Fitting an antibody to a helical surface of ribosome-binding factor A

A surface that mixes oily and charged side chains poses two problems at once: a binder must cover the hydrophobic groups closely, and it must leave the charges with either water or a partner. The site considered here, on ribosome-binding factor A from Malacoplasma penetrans, was of this kind. Its helices carried leucine, isoleucine and phenylalanine among lysines, and an adjoining loop offered a tyrosine beside acidic residues.

The target sequence was: MKHMSNVKIERYESIIKDLISHAITTLVYDDLIKQATVHYVTLSKDKSIAKVYISCYDKTIIDKILKKINGASGFFRTILAKNLNLRKAPAIVFLNDESIDKIDEINSLLEQIKGK

The starting antibody Fv had these heavy and light variable domains: VH: QVQLVESGGGVVRPGRSLRLSCAASGFTFSDHIMNWVRQAPGKGLEWVAYINDDGNKKYYRDSVKGRFTISRDDSKNTLYLQMNSLRTEDTAVYYCARIGTVIEGGLYLLAGLDVWGLGTTVTVSS VL: DIVMTQSPLSLSVTPGEPASISCRSSQSYDSSDINLVVDWYLQKPGHSPQLLIYLDSNRASGVPDRFSGSGSGTEYTLKISRVEAEDVGVYYCMQYYIYYITFGQGTKLEIK

Structure prediction before any mutation:
Amino acid sequence: MKHMSNVKIERYESIIKDLISHAITTLVYDDLIKQATVHYVTLSKDKSIAKVYISCYDKTIIDKILKKINGASGFFRTILAKNLNLRKAPAIVFLNDESIDKIDEINSLLEQIKGK
Amino acid sequence: QVQLVESGGGVVRPGRSLRLSCAASGFTFSDHIMNWVRQAPGKGLEWVAYINDDGNKKYYRDSVKGRFTISRDDSKNTLYLQMNSLRTEDTAVYYCARIGTVIEGGLYLLAGLDVWGLGTTVTVSS
Amino acid sequence: DIVMTQSPLSLSVTPGEPASISCRSSQSYDSSDINLVVDWYLQKPGHSPQLLIYLDSNRASGVPDRFSGSGSGTEYTLKISRVEAEDVGVYYCMQYYIYYITFGQGTKLEIK
């Protein structure tokens, strides 16, 4: 039961990730936004909210990217609405994917320990 | 007025080369993604090549990849298509086309091929 | 590869009557070749193509409101609520993909 429910959610999360990544690549002209990479998506159990985690190689611009792309969340929601088999497309929130930052922080600490 | 004017078409034998030019006026050329689209006699539209605004992303249809090179010179407001190793199936009217943009929530989005040139005819025959 | 299939390929319409043209992508959704939006173009006899509809449903500048676009998933439709003599020509759908652009084969609209 719960495993079957999670498989459906994970399938939608994968589809949303691909739709958003493809839309950024093919439909967005904005040079700032094109520096973003969609890492993963989490979808609420009731499928009302999709959290889209993005990263950027240049950490100094991520907040600027987030402000701008969240301003266009309605456009991305329209993309979801036409491609998902849901009565109502989830609202979209773009967030900083800090998991890459945590991995880099851990690796840097390990290098410091080794260098001793 | 916004305008694209192609030139450089002609009649050539297979295996030869041609260079097409597209002169842009009435808009900021350096702000736009540009494309070449062709149409064989009596046939439909066929996309050929894409170049982004700063010129560092170029894409080609498979049948011309390795033979055709798209380029731009923003100081001359000119788009180019270098066509090498031409084949009879490359016979077509070649259009230069601009991708338009629209703003949604402060984000710039692609809004279709909104300006087209009149085309220049390339005929490859023996 | 993604193929855009238009239907019908030819259409004969009495002036003042509606017309509908469909465009179908050959692919189902997957991670590399997603159908996101469709644009529509008209090529009038002897002319270059012109943009009618972008991002599925937005009319380009100067396009009359009798033209409308819609669709979802792999099926997209251009509708003309009342066909006029100036609407004669070939209609093309177009789709953006990663690394390439593809057109439908075209639908010729004639006045009967």

Residues are numbered sequentially along each chain, not by an antibody convention. All structures and outcomes were computed, and none was confirmed by experiment.

In the starting model, the heavy-chain loops gathered around target Y29, with CDR-H3 extending toward target A72 and F75. The light chain covered the helix bearing target L19, H22 and L27, and also met target K82. Each candidate was made from the running best, initially this design, and compared with it.

The first candidate carried heavy-chain G105D, at a CDR-H3 glycine that only grazed target K68, G71 and A72. Predicted affinity decreased. The complex could not be modelled reliably, so new contacts were unknown, but a carboxylate may have been costly to place against this largely nonpolar stretch of helix.

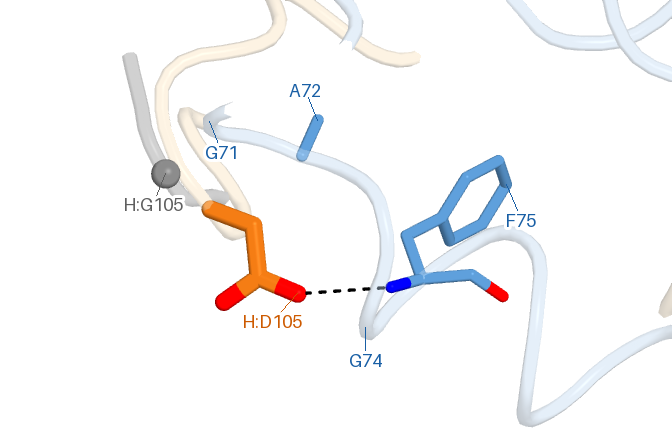
Heavy-chain G105D is shown near target G71, A72, G74 and F75, with the old side chain gray, the new one orange and target residues blue. Throughout, dashed lines are the polar contacts of just the one model drawn; the text goes by what most predictions agree on, which may be fewer bonds.

Heavy-chain G106D changed the next glycine, which lay in faint contact with target D30 and K68. The swap was predicted to be severely damaging, and it gave no trustworthy pose. Repulsion from target D30 was one possible cause, and the loss of a backbone turn suited to glycine was another.

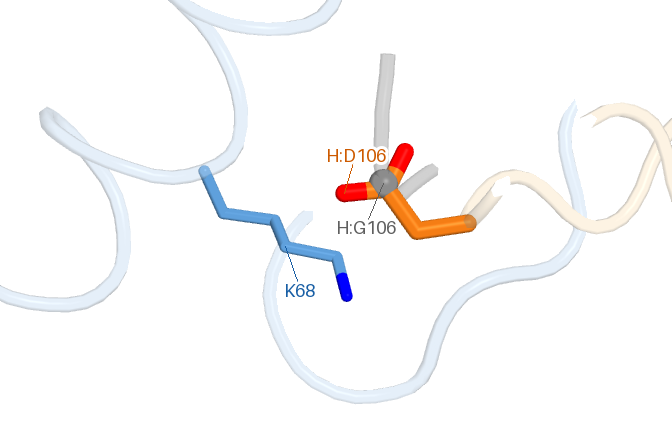
Heavy-chain G106D is shown with target K68.

Light-chain Y29P, S31Y and L36Q came together in CDR-L1. The tyrosine had rested on target I15 and L19, and the serine had no consistent partner. The leucine had nestled among target L19, H22, A23, L27 and I79, with its backbone hydrogen-bonded to target K82. This candidate was expected to be a much weaker binder, and its placement was uncertain. A polar amide in that hydrophobic patch was a plausible cause, although proline or the added tyrosine could also have distorted the loop.

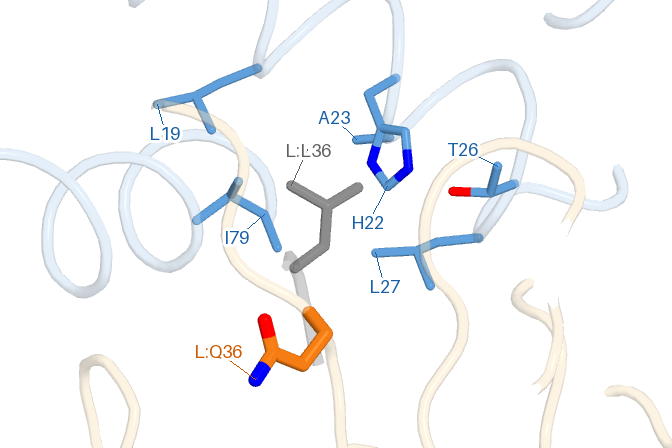
Light-chain L36Q is shown among target L19, H22, A23, T26, L27 and I79.

Light-chain L36W altered that same leucine alone, in its seat between the target helices. Predicted affinity fell sharply. No dependable structure emerged, but tryptophan is also hydrophobic, so the result suggested a space too confined for an indole ring.

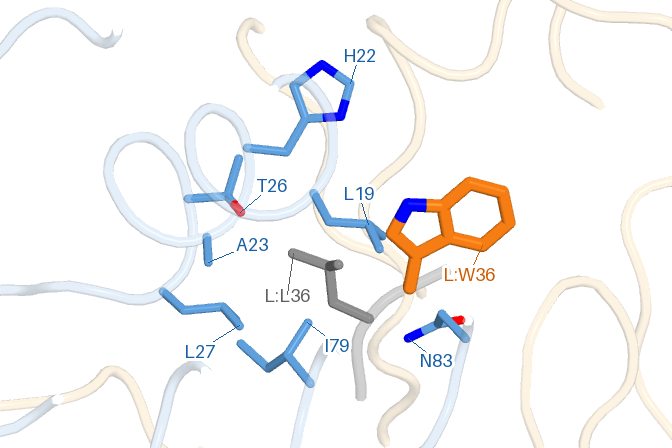
Light-chain L36W is shown with target residues including L19, H22, L27 and I79.

The next candidate combined heavy-chain D31L, Y108N and L110M with light-chain I34S. Heavy-chain D31 and Y108 had made backbone hydrogen bonds to target Y29, and heavy-chain L110 to target L27, while the latter two residues also lay against target Y29. The isoleucine had met target D18, L19 and H22. The combination was a poorer predicted binder. Smaller polar side chains may have given up useful packing, but the pose was unresolved and no single swap could be blamed.

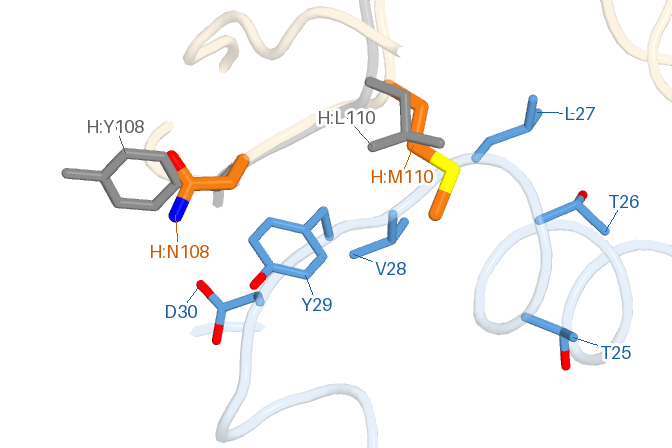
Heavy-chain L110M and Y108N are shown along target T25 through D30.

Heavy-chain L109G was tried with light-chain N35P and Y96V. The leucine had covered target V28 and F75, the asparagine had brushed target N83, and the CDR-L3 tyrosine had leaned on target L27. Together the swaps were predicted to be strongly deleterious, leaving no credible arrangement to inspect. Glycine removed a hydrophobic side chain outright, and both it and proline may have changed the shapes of their loops.

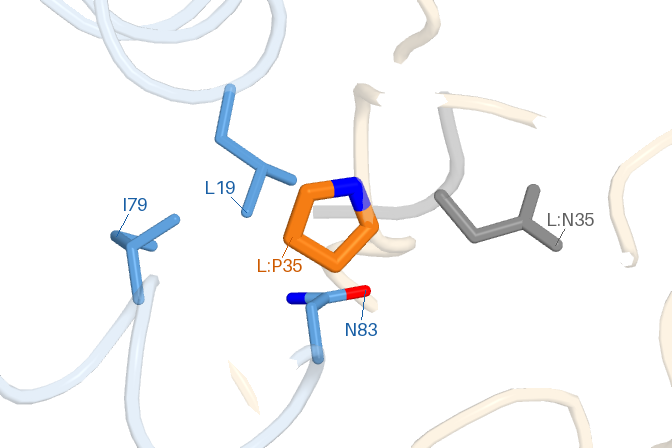
Light-chain N35P is overlaid on the earlier pose near target L19, I79 and N83.

Another candidate joined heavy-chain T101V and L107V to light-chain Y29F. The threonine had touched target Y29, the leucine target V28, D30, I33, A72 and F76, and the light-chain tyrosine target I15 and L19. A decrease in predicted affinity followed. The binding geometry remained unclear; valine may have reached less far into the pocket than leucine, but its effect was not isolated.

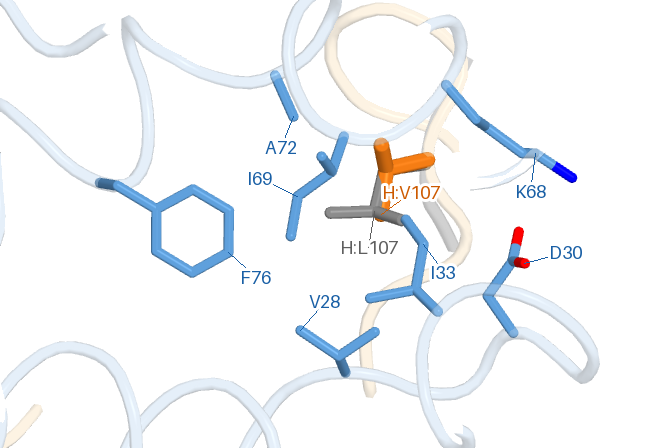
Heavy-chain L107V is shown with target residues including V28, D30, I33, A72 and F76.

Heavy-chain G105H and L109T were then combined with light-chain Y29H. These replaced the glycine near target A72, the leucine on target V28 and F75, and the tyrosine on target I15 and L19. The result was a far poorer predicted binder with no settled pose. Each swap brought a polar group toward nonpolar surface, which could have cost more in lost hydration than it returned.

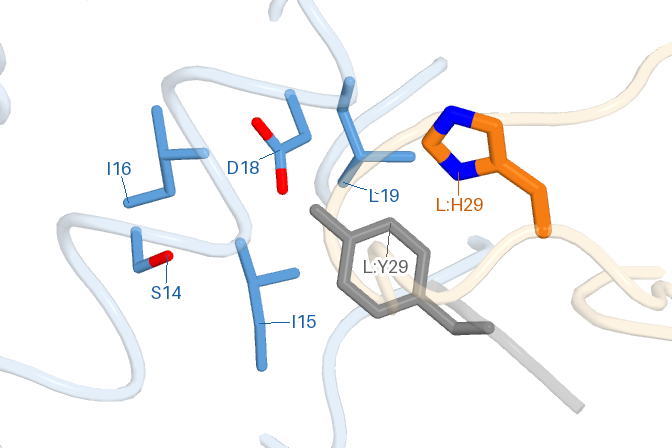
Light-chain Y29H is overlaid on the earlier pose beside target S14, I15, I16, D18 and L19.

Light-chain D56S replaced the CDR-L2 aspartate that formed a salt bridge with target K82. This single swap was predicted to be highly damaging. Although the new complex could not be placed with confidence, the likely reason was that short, neutral serine could not compensate the charge of a lysine held against the antibody.

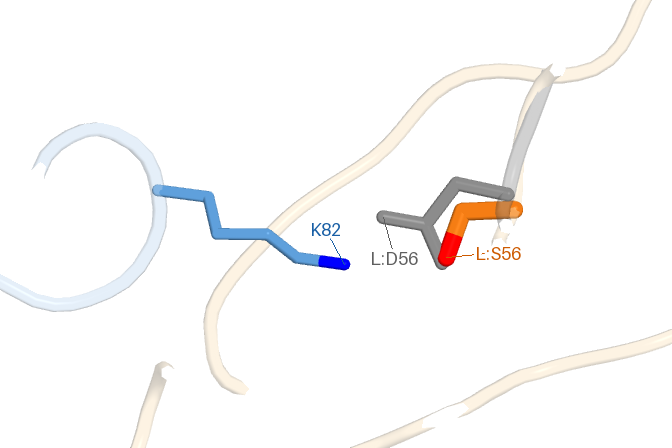
Light-chain D56S is overlaid on the earlier pose next to target K82.

Heavy-chain L110I accompanied light-chain I34S and Y96W. The leucine had contacted target L27 and Y29, the isoleucine target D18, L19 and H22, and the tyrosine target L27. The candidate was expected to bind more weakly, and the starting design remained the running best. Without a reliable model, altered packing around target L27 could not be distinguished from the loss of the light-chain isoleucine as a cause.

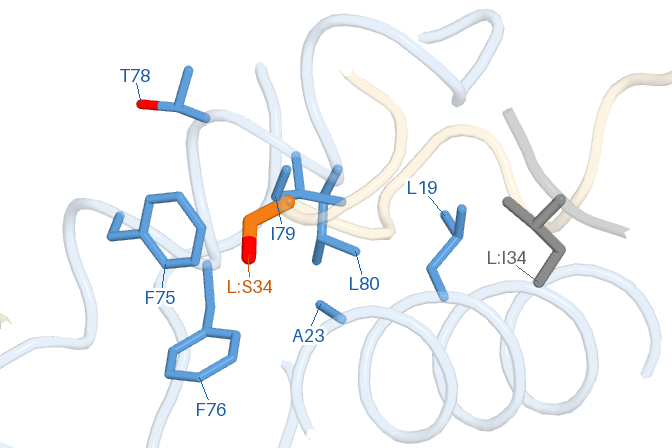
Light-chain I34S is overlaid on the earlier pose with target residues including L19, A23, F75 and I79.

Heavy-chain G105F returned to the glycine that skirted target K68, G71 and A72. Predicted affinity increased, and this candidate became the running best. The phenyl ring lay across target A72, G74 and F75, while heavy-chain L107 gained contact with target K68. Small helix residues probably left a shallow shelf that an aromatic ring could cover, where the charged aspartate tried earlier had been unsuitable.

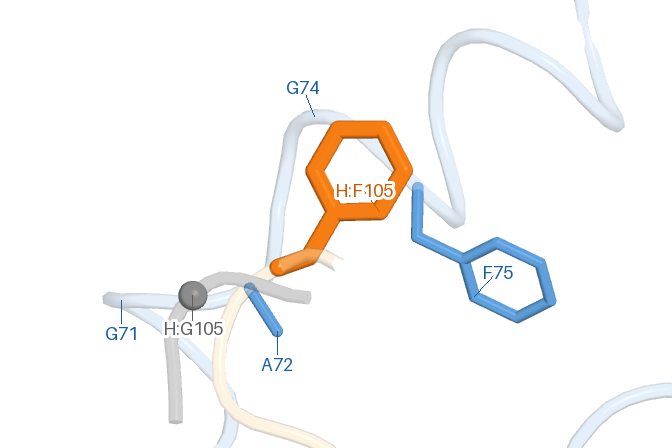
Heavy-chain G105F is shown beside target G71, A72, G74 and F75.

On that background, heavy-chain I33V was combined with light-chain S32H and Y96H. The CDR-H1 isoleucine had pressed on target Y29, the serine had scarcely reached target H22, and the tyrosine had met target L27. The set was predicted to be deleterious and was dropped. Light-chain H32 reached target R11 and I15, and heavy-chain D53 and D54 gained salt bridges to target K34. However, the valine lost steady contact, light-chain H96 only skimmed target T26 and L27, and heavy-chain L107 and light-chain L36 each lost some packing. These losses apparently outweighed the gains at the rim.

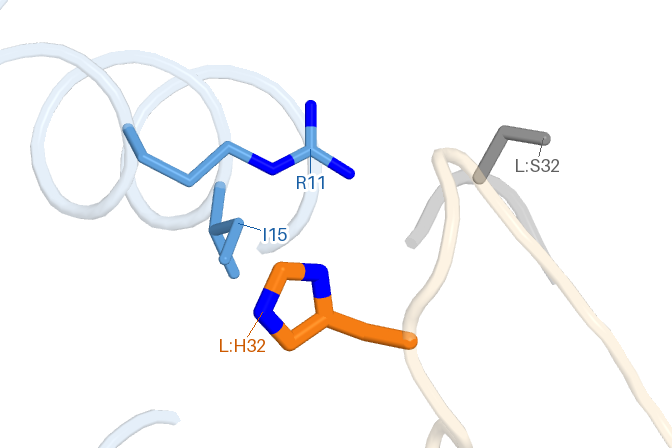
Light-chain S32H is shown near target R11 and I15, with the old binder overlaid on the new pose.

Heavy-chain F105I exchanged the ring lying on target A72, G74 and F75 for a branched aliphatic group. Predicted affinity dropped steeply, so phenylalanine stayed. No convincing pose was obtained, but hydrophobicity alone seemed insufficient: isoleucine lacks a flat face, and its branching near the backbone may have strained the loop.

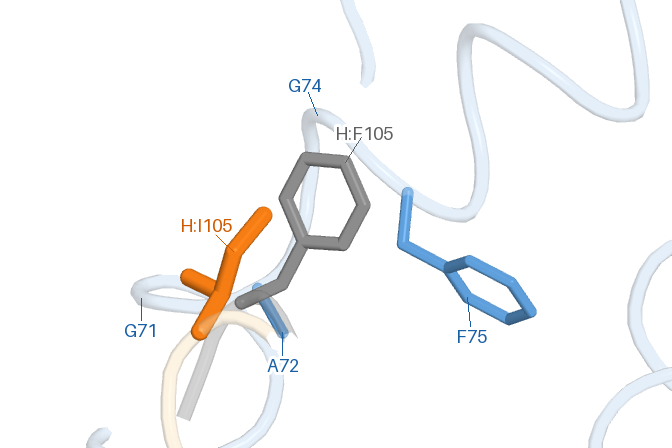
Heavy-chain F105I is shown beside target G71, A72, G74 and F75.

Heavy-chain L107I came with light-chain V37S and Y99G. In the running best, the leucine touched target I33, K68, A72 and F76, the valine touched target L27, and the tyrosine had no regular target contact. The combination was predicted to be advantageous, and all three swaps were carried forward. The isoleucine exchanged target F76 for D30, and the serine still met target L27. Light-chain L55 also reached target L27, while light-chain Y29 gained packing on target I15 and a hydrogen bond to the backbone of target N83. A resettling of the light-chain loops may have helped, although no swap could be credited alone.

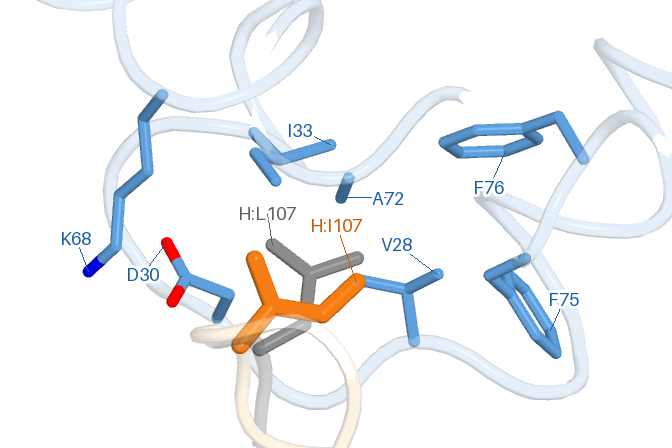
Heavy-chain L107I is shown with target residues including D30, I33, K68, A72 and F76.

Heavy-chain I33Y and Y108I were next combined with light-chain S31D and Y96R. Both heavy-chain residues had lain against target Y29. By this stage the serine made a backbone hydrogen bond to target H22, and the light-chain tyrosine was only marginally in contact with target T26 and L27. This candidate was expected to be a stronger binder and became the running best. Both new heavy-chain residues still contacted target Y29, and the backbone of heavy-chain I108 hydrogen-bonded to target D30 as well as Y29. The new aspartate had no stable partner, and the arginine remained marginal. Light-chain N35 gained backbone hydrogen bonds to target K82 and N83, and light-chain L36 reached target T26, whereas light-chain Y29 lost its recent gains and light-chain I34 left target D18. The added backbone bonding offered a plausible explanation, but the individual contributions were unresolved.

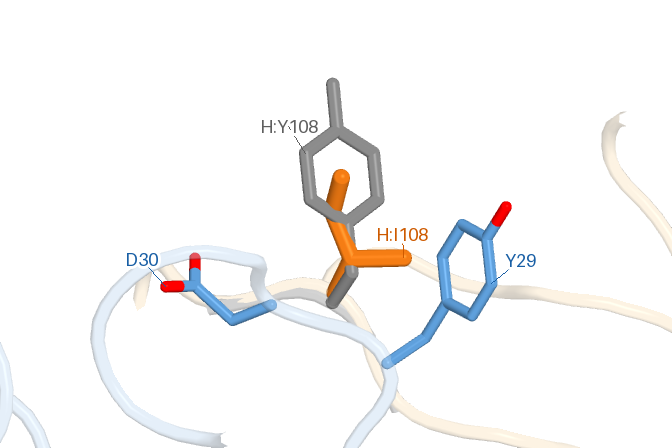
Heavy-chain Y108I is shown with target Y29 and D30.

That candidate was the best overall and a far better predicted binder than the start, with a confidently modelled interface. It carried heavy-chain I33Y, G105F, L107I and Y108I, and light-chain S31D, V37S, Y96R and Y99G.

Its sequences were: VH: QVQLVESGGGVVRPGRSLRLSCAASGFTFSDHYMNWVRQAPGKGLEWVAYINDDGNKKYYRDSVKGRFTISRDDSKNTLYLQMNSLRTEDTAVYYCARIGTVIEFGIILLAGLDVWGLGTTVTVSS VL: DIVMTQSPLSLSVTPGEPASISCRSSQSYDDSDINLSVDWYLQKPGHSPQLLIYLDSNRASGVPDRFSGSGSGTEYTLKISRVEAEDVGVYYCMQRYIGYITFGQGTKLEIK

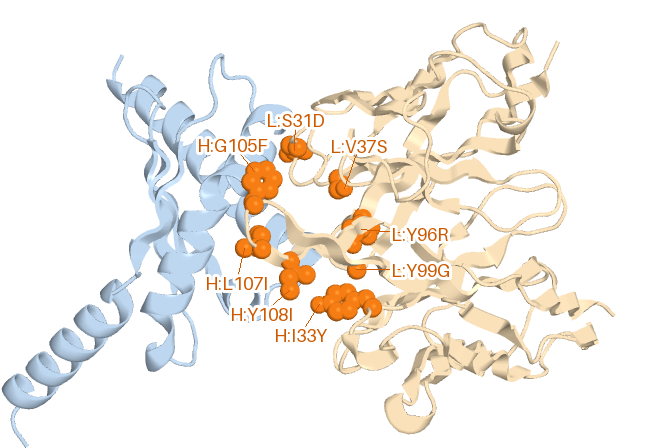
The final complex is shown with the target pale blue, the binder pale orange and side chains that differ from the start as orange spheres.

The predictions favored a hydrophobic CDR-H3 that paired its backbone with target L27, Y29 and D30 through heavy-chain I108 and L110. They favored a flat, nonpolar ring at heavy-chain position 105, the only gain traced to a single swap, and the best design kept aliphatic side chains at heavy-chain positions 107 and 109. Heavy-chain D31, Y33, D53 and T101 completed the surroundings of target Y29. On the light chain, the predictions favored leucine at position 36 against the target helix and an acid at position 56 opposite target K82. They disfavored aspartate at heavy-chain positions 105 and 106, isoleucine at heavy-chain 105, tryptophan at light-chain 36 and removal of that acid. Less certainly, because the swaps came in groups, they also disfavored small or polar replacements for heavy-chain L109 and light-chain I34.